# Fitting a nanobody to a bacterial protein, edit by edit

A leucine sits in a loop of the target, offering a greasy side chain at a site that also holds histidines, acidic residues and aromatic rings. The target is a cytoplasmic protein from the Terrabacteria group, and the binder is a nanobody. Every structure and every effect on binding described here comes from computation, with no experiment behind it.

Target sequence: MPDDVREAHAHCGLNRGELTQSSVCGCFHCCSIFGPTQIRDWIDPAPEMAKATGTQGRTARCPRCGIDSVIGDRSGYPITPDFLAKMRTYWF

Starting nanobody: EVQLVESGGGLVQAGESLRLSCAASGSIFHYQYLGWYRQPPGKQREGVAAIDIRDITLYAESVKGRFAISKANAKNTVYLQMNSLRPEDTAVYYCKVSQFSKEYWGQGTQVTVSS

Predicted structure:
Amino acid sequence: MPDDVREAHAHCGLNRGELTQSSVCGCFHCCSIFGPTQIRDWIDPAPEMAKATGTQGRTARCPRCGIDSVIGDRSGYPITPDFLAKMRTYWF
Amino acid sequence: EVQLVESGGGLVQAGESLRLSCAASGSIFHYQYLGWYRQPPGKQREGVAAIDIRDITLYAESVKGRFAISKANAKNTVYLQMNSLRPEDTAVYYCKVSQFSKEYWGQGTQVTVSS
Repeated sequence: MPDDVREAHAHCGLNRGELTQSSVCGCFHCCSIFGPTQIRDWIDPAPEMAKATGTQGRTARCPRCGIDSVIGDRSGYPITPDFLAKMRTYWF
Repeated sequence: EVQLVESGGGLVQAGESLRLSCAASGSIFHYQYLGWYRQPPGKQREGVAAIDIRDITLYAESVKGRFAISKANAKNTVYLQMNSLRPEDTAVYYCKVSQFSKEYWGQGTQVTVSS
């Protein structure tokens, strides 16, 4: 398993700043690719702490499948179908 | 699944410090979030602090500047340093780890702060 597939996963939590600076985002659960403005749900690690609107959360959920498995190109990892599929295979 | 065991709770006076530990039965370095929650007497459980895989931290406003979360991946342990304790910090403290919307909780450790 390449180290980049394991390490890229670190960018799917508390990632609002990184995603909003990204040009393209991808989900490594459903392998969708989308723009950062398509992200509608943001959560925190403690949902009880994020009882306000979803706009206060710091972790993205995928706009298609709802899993918090979103990374952006600002992470330094490729947001391509091939890379997302490799991540899906390793993590899911 | 991972099992979590909290320790380090006890009875202290206001202004004192405690350090909580949460030992995991397996590796924690892959988890997106590791965190501490507390349930004060007669109240709902509330989030206290969280740390992610990249060491980005989040704190409840009531504990900012007084509490510090940390982790030691090699020891599979999450810590909560609690300084300048107040009676309102009295609660059962739980650690939690989560990944991909799955959550695992410890059994809790009692912290009691007397005035």

Residues are numbered sequentially along each chain, not by an antibody scheme. That leucine is the target's Leu14, and at the start it meets Tyr33, Asp52 and Ile56 from the nanobody's first two binding loops, CDR1 and CDR2. The third loop, CDR3, reaches the target's His9, Asp68 and a group of aromatic residues. Each design is made from, and compared with, the best sequence so far, called the parent sequence.

## 1. Tyr33Phe

The nanobody's Tyr33 rests against the target's Leu14 and Pro45 and hydrogen-bonds to Thr59. Removing its hydroxyl with Tyr33Phe is predicted to boost binding greatly, and the edit is carried forward.

The ring keeps both nonpolar contacts and gives up the hydrogen bond, while the nanobody's Leu58 gains contact with target Leu14. That bond probably does not repay the cost of taking a hydroxyl out of water into greasy surroundings.

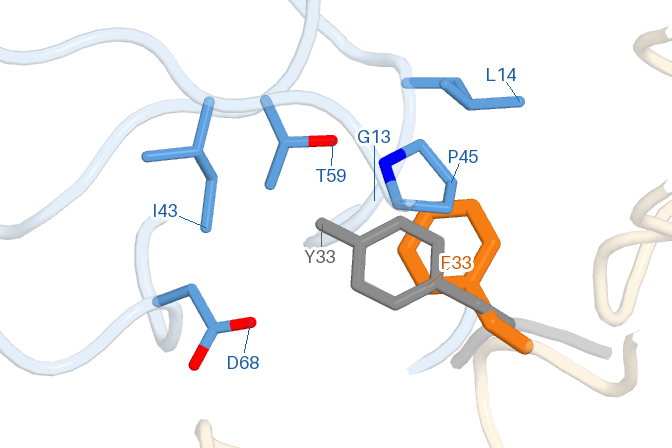
Tyr33Phe, with the old side chain in gray, the new one in orange and target residues, including Leu14, Pro45 and Thr59, in blue. Throughout, dashed lines are the polar contacts of just the one model drawn; the text goes by what most predictions agree on, which may be fewer bonds.

## 2. Gln32Leu and Arg54Phe

In CDR1, Gln32 hydrogen-bonds to the backbone of target His9. In CDR2, Arg54 forms a salt bridge with target Glu18 and hydrogen bonds to His11 and the Gly13 backbone. Making both hydrophobic is predicted to diminish binding, so the parent sequence stands.

The nanobody shifts, and both new side chains settle against target Leu14. The added packing seems a poor trade for the polar bonds, though the two edits' effects cannot be separated.

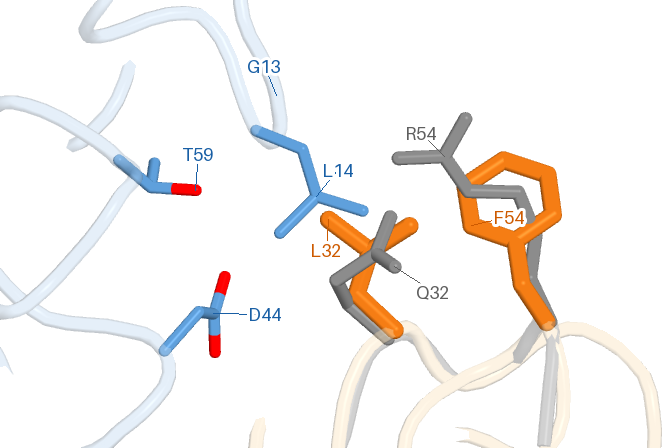
Gln32Leu and Arg54Phe near target Gly13, Leu14 and Asp44, with the old binder laid onto the new pose.

## 3. Phe29Ser

Phe29, in CDR1, makes no lasting contact with the target. Exchanging it for a small, polar serine is predicted to boost binding, and Phe29Ser joins the parent sequence.

The serine has no steady partner on the target either, so the contacts do not explain the gain.

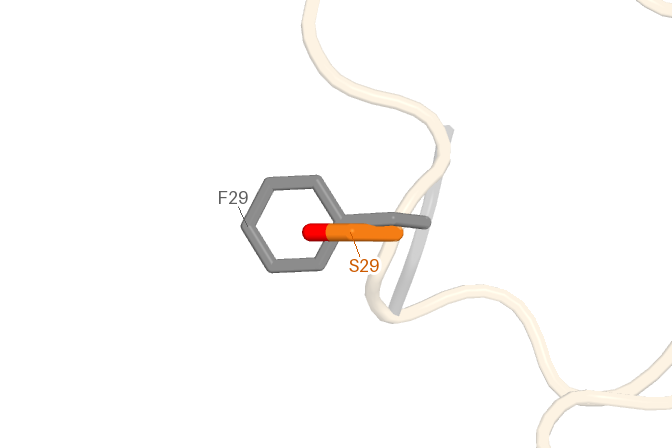
Phe29Ser, with no target residue close enough to be drawn.

## 4. Phe33Tyr and Leu34Val

This design returns the hydroxyl to Phe33, which lies on target Leu14 and Pro45, and shortens its neighbor Leu34, which has no steady target contact. Together the edits are predicted to diminish binding sharply, and neither is kept.

Tyr33 regains its hydrogen bond to target Thr59, and Val34 stays out of the interface. Design 1 makes the hydroxyl the likely culprit, although the valine may contribute.

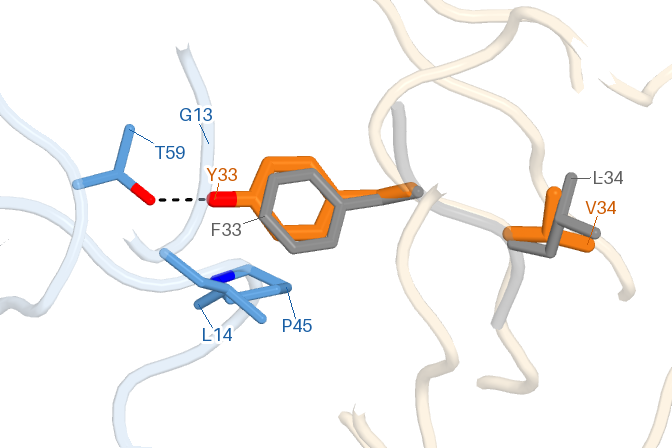
Phe33Tyr and Leu34Val, shown with target Leu14, Pro45 and Thr59.

## 5. Phe100Gln

Phe100, in CDR3, nestles among the target's Phe28, Ser69, Trp91 and Phe92. A glutamine here is predicted to diminish binding greatly and is set aside.

Gln100 hydrogen-bonds to target His9 and the Asp68 backbone and still touches Phe92, but it loses Phe28 and Trp91. A flexible amide apparently cannot replace a broad nonpolar ring in this aromatic pocket, even with new hydrogen bonds.

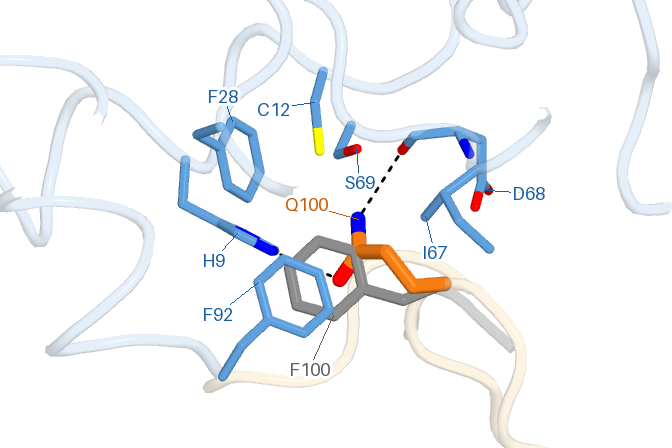
Phe100Gln among target His9, Phe28, Asp68 and Phe92.

## 6. Ile56Asp

Ile56, in CDR2, leans on target Leu14. The change to aspartate is predicted to diminish binding, leaving the parent sequence as it is.

Asp56 only grazes the leucine. A short, charged side chain that prefers water is probably a poor cover for a hydrocarbon surface.

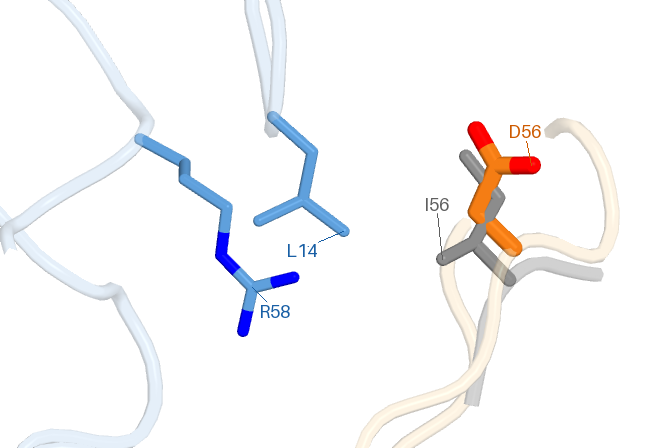
Ile56Asp beside target Leu14 and Arg58.

## 7. Leu58Tyr and Phe100His

Leu58, in CDR2, spans the target's Leu14, Pro45 and Met49, while the nanobody's Phe100 occupies the aromatic pocket. Putting polar rings at both positions is predicted to diminish binding severely, and the design is dropped.

The nanobody can no longer be placed reliably, so its new contacts are unknown. Both edits bring polarity to nonpolar patches, and either could be responsible.

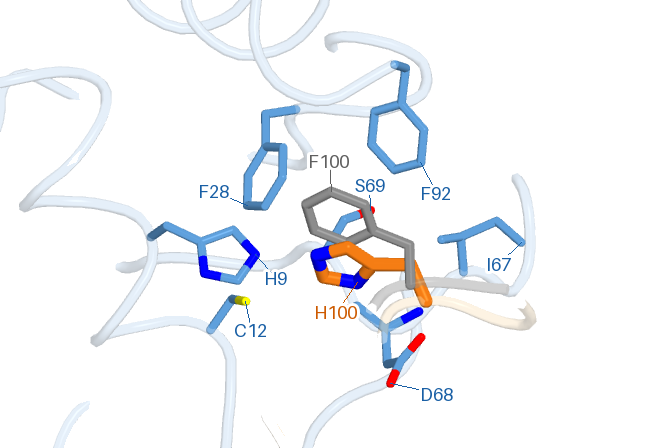
Phe100His, shown with target His9, Phe28, Asp68 and Phe92.

## 8. Phe100Glu

Here a glutamate replaces the CDR3 ring that touches target Phe28, Trp91 and Phe92. The edit is predicted to diminish binding by a wide margin and is not kept.

Again no trustworthy bound arrangement emerges. On general chemical grounds, a negative charge should be costly to bury among aromatic rings, especially near the target's acidic Asp68.

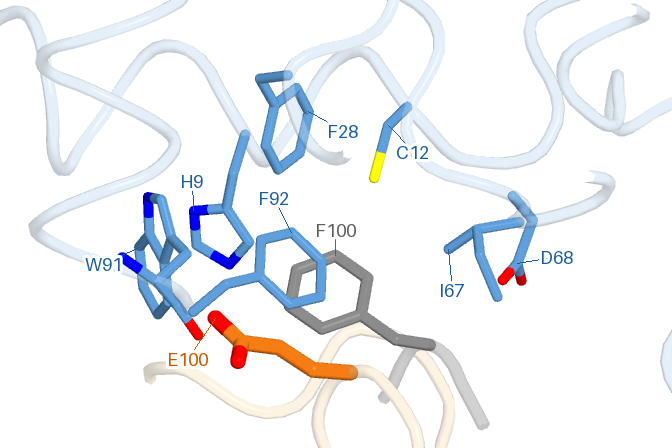
Phe100Glu laid onto the earlier design's pose, near target Phe28, Asp68, Trp91 and Phe92.

## 9. Gln32Ser and Arg54Asn

The nanobody's Gln32 reaches the backbone of target His9, and its Arg54 bonds to target His11, Gly13 and Glu18. Shorter polar replacements are predicted to diminish binding greatly, so both long side chains stay.

Ser32 merely brushes target His9 and Cys12. Asn54 finds the backbone of target Ala10, but the salt bridge is gone. Read alongside design 2, this suggests that polarity alone is insufficient, and that reach or charge matters at one or both positions.

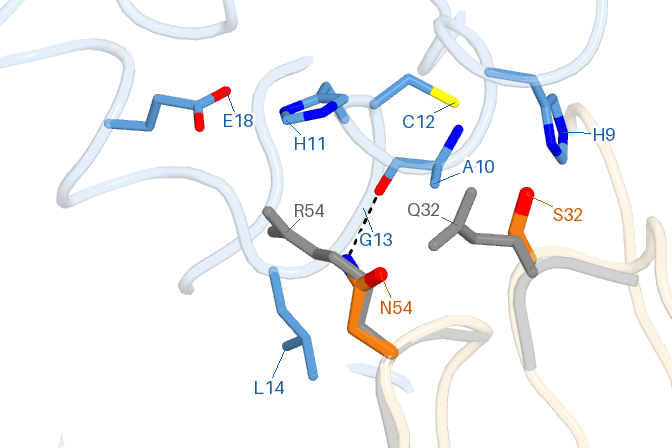
Gln32Ser and Arg54Asn near target His9, Ala10, His11 and Glu18.

## 10. Leu58Phe

Leu58Phe puts a larger hydrophobic side chain where the nanobody meets target Leu14, Pro45 and Met49. It is predicted to diminish binding steeply and is discarded.

The ring holds on to target Leu14 and Met49 but trades Pro45 for Arg58. Shape seems to matter here, with a branched leucine fitting the patch better than a flat ring.

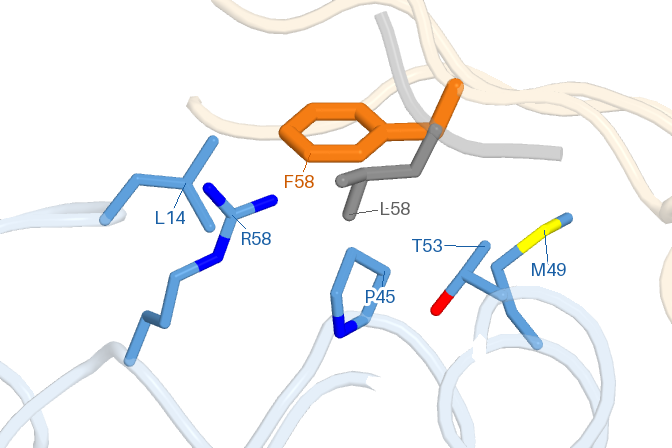
Leu58Phe among target Leu14, Pro45, Met49 and Arg58.

## 11. Asp52Arg

Asp52, in CDR2, sits against target Leu14. Lengthening the side chain and reversing its charge is predicted to diminish binding greatly, and the parent sequence is unchanged.

Arg52 still touches the leucine and adds a salt bridge to target Asp44. However, the nanobody's Phe33 loses target Leu14, and its His30 loses a backbone hydrogen bond to target His9. The bulky arginine may disrupt more than its salt bridge is worth.

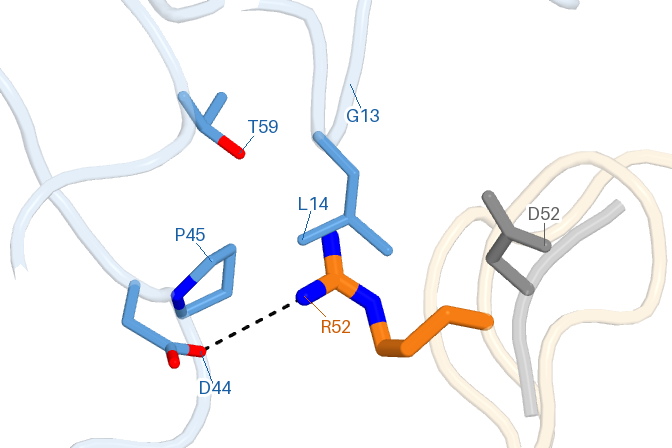
Asp52Arg with target Leu14, Asp44 and Pro45.

## 12. Lys96Leu

Lys96, at the base of CDR3, makes only glancing contact with target Pro45. A leucine is predicted to leave binding about the same and is not adopted.

Leu96 has no steady target contact, which fits a position that contributes little to the interface with either side chain.

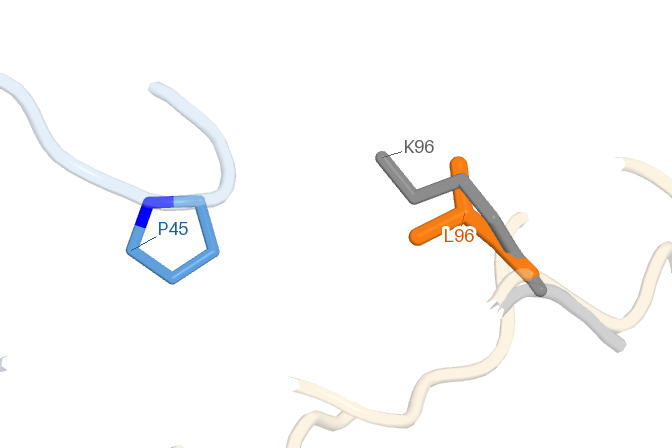
Lys96Leu near target Pro45.

## 13. Phe33Val and Phe100Leu

Two nanobody rings give way to smaller aliphatic side chains: Phe33, on target Leu14 and Pro45, and Phe100, in the aromatic pocket. The pair is predicted to diminish binding heavily, so both rings remain.

The nanobody moves, with Val33 now against target Asp44. Leu100 retains target Phe28, Ser69 and Phe92 but misses Trp91. Reduced nonpolar packing is a plausible cause, though this design cannot divide the blame.

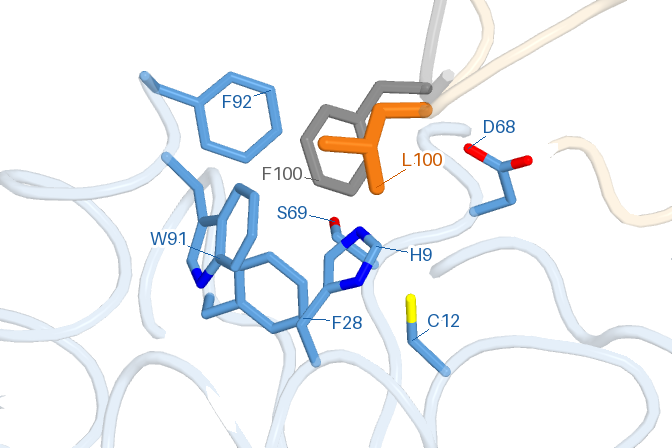
Phe100Leu among target Phe28, Ser69, Trp91 and Phe92.

## 14. Phe33Val

This time the nanobody's only edit is Phe33Val, at the ring covering target Leu14 and Pro45. Alone, it is predicted to diminish binding greatly, and it is rejected.

Val33 touches target Gly13, Leu14 and Asp44 but not Pro45, and the nanobody's framework residue Tyr37 loses its hydrogen bond to that proline's backbone. Valine appears too short to bridge the leucine and the proline. This edit could therefore account for much of the loss in design 13.

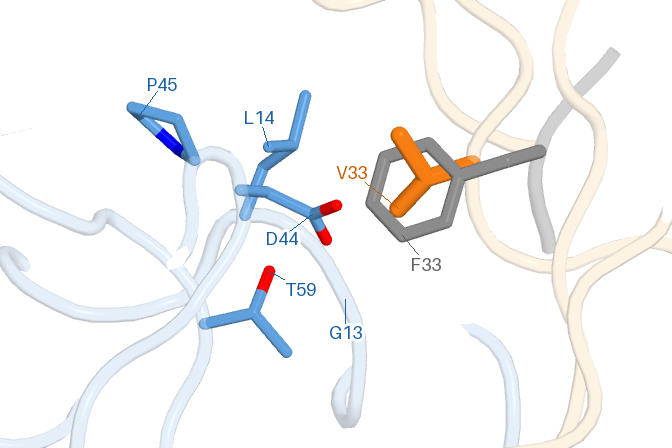
Phe33Val beside target Gly13, Leu14, Asp44 and Pro45.

## 15. Phe33Gly and Phe100Gln

Phe33Gly removes the side chain lying on target Leu14 and Pro45, and Phe100Gln replaces the ring in the aromatic pocket. The combination is predicted to diminish binding sharply and goes no further.

In a shifted arrangement, Gly33 scarcely reaches target Asp44, and Gln100 bonds to target Asp68 instead of packing on the aromatics. The glutamine is already costly alone in design 5, so the glycine's share is uncertain.

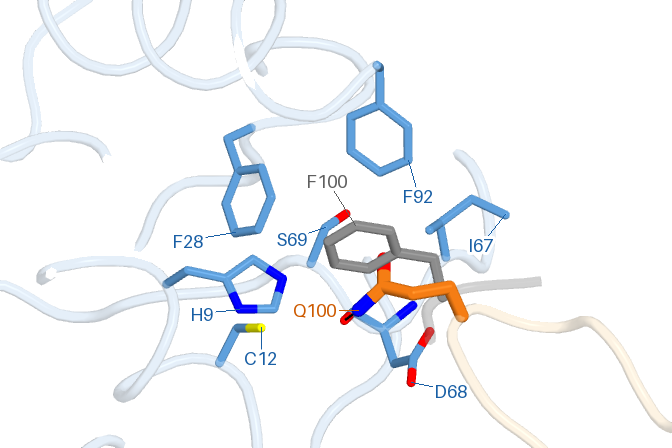
Phe100Gln with target Phe28, Ile67, Asp68 and Phe92.

## 16. Gln32Tyr

The nanobody's Gln32 lies against target Gly13 and hydrogen-bonds to the His9 backbone. Tyrosine is predicted to diminish binding greatly, so glutamine stays.

Tyr32 keeps the glycine contact but lacks the hydrogen bond. The whole nanobody shifts, and its His30 and Tyr37 lose hydrogen bonds too. A rigid ring may be too bulky to sit this close to the target's backbone.

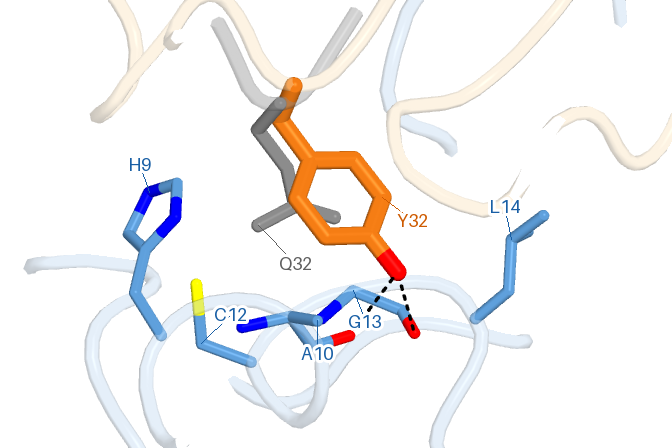
Gln32Tyr near target His9, Cys12 and Gly13.

## 17. Asp52Ser and Ile56Thr

Asp52 and Ile56 of CDR2 both touch target Leu14, and each becomes a smaller residue bearing a hydroxyl. The pair is predicted to boost binding, and both edits enter the parent sequence.

Thr56 maintains the leucine contact, while Ser52 only skims it. In CDR3, Phe100 gains contact with target Cys12, and Ser101 adds a hydrogen bond to target Asp68. Removing a charge beside the leucine may help, which would agree with designs 6 and 11, but neither edit is tested alone.

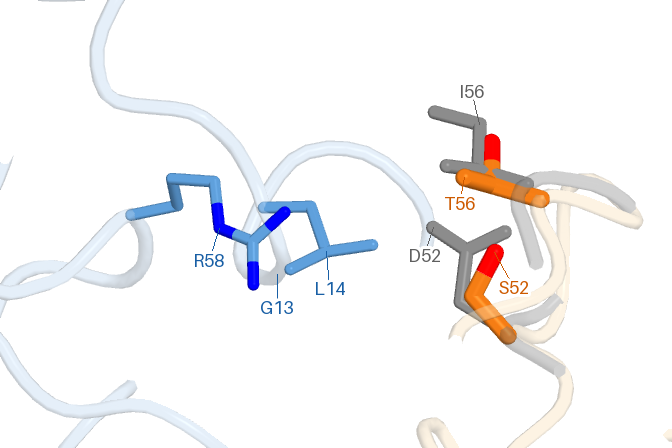
Asp52Ser and Ile56Thr with target Gly13, Leu14 and Arg58.

## 18. Ile53Leu and Ser101Gly

Ile53, in CDR2, touches target Ala10, and Ser101, in CDR3, holds target Asp68 through both backbone and side chain. Editing the two together is predicted to diminish binding greatly, and neither edit is retained.

Leu53 still meets the alanine, but Gly101 hardly touches the aspartate, and the nanobody's Arg54 loses its bond to target His11. Lost hydrogen bonds and a floppier CDR3 are plausible causes, though the leucine cannot be cleared.

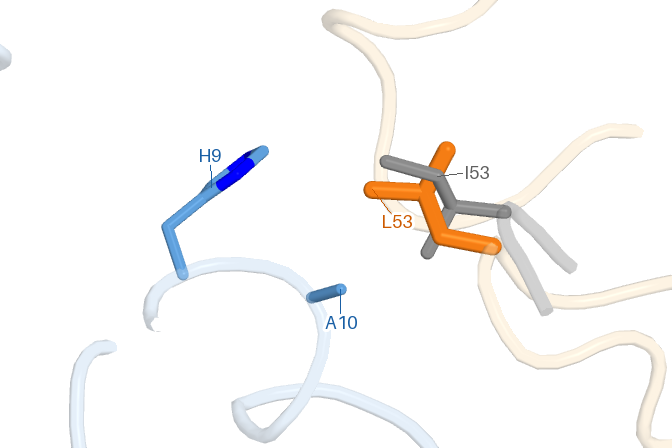
Ile53Leu beside target His9 and Ala10.

## What this target wants from a binder

The best sequence is design 17, which carries Phe29Ser, Tyr33Phe, Asp52Ser and Ile56Thr. Together these edits are predicted to boost binding greatly over the start, and the interface is modelled with confidence.

Final nanobody: EVQLVESGGGLVQAGESLRLSCAASGSISHYQFLGWYRQPPGKQREGVAAISIRDTTLYAESVKGRFAISKANAKNTVYLQMNSLRPEDTAVYYCKVSQFSKEYWGQGTQVTVSS

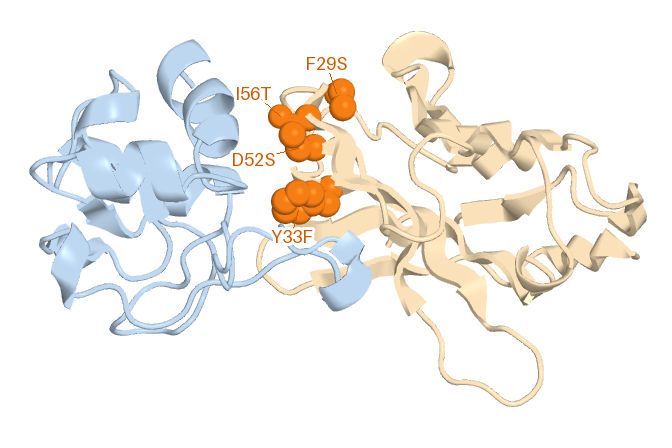
The final complex, with the target in pale blue, the binder in pale orange and side chains that differ from the start as orange spheres.

The predictions favor two phenylalanine anchors on the binder. Phe33 bridges target Leu14 and Pro45, and Phe100 sits among target Phe28, Trp91 and Phe92. The binder's Leu58 adds a branched nonpolar fit over target Leu14, Pro45 and Met49, with the small, neutral pair Ser52 and Thr56 alongside. Serine is also preferred to phenylalanine at binder position 29, for no reason visible in the contacts.

Around this core, the favored design keeps polar side chains that reach their partners: Gln32 to the target's His9 backbone, Arg54 to its His11 and Glu18, and Ser101 to its Asp68. The evidence for Arg54 and Ser101 comes only from paired edits.

On the binder, the predictions argue against a hydroxyl or a small side chain at 33, polar or charged residues at 100, rings at 32 and 58, and charges beside the target's Leu14. They also disfavor gaining a hydrogen bond or salt bridge at the expense of either anchor's packing.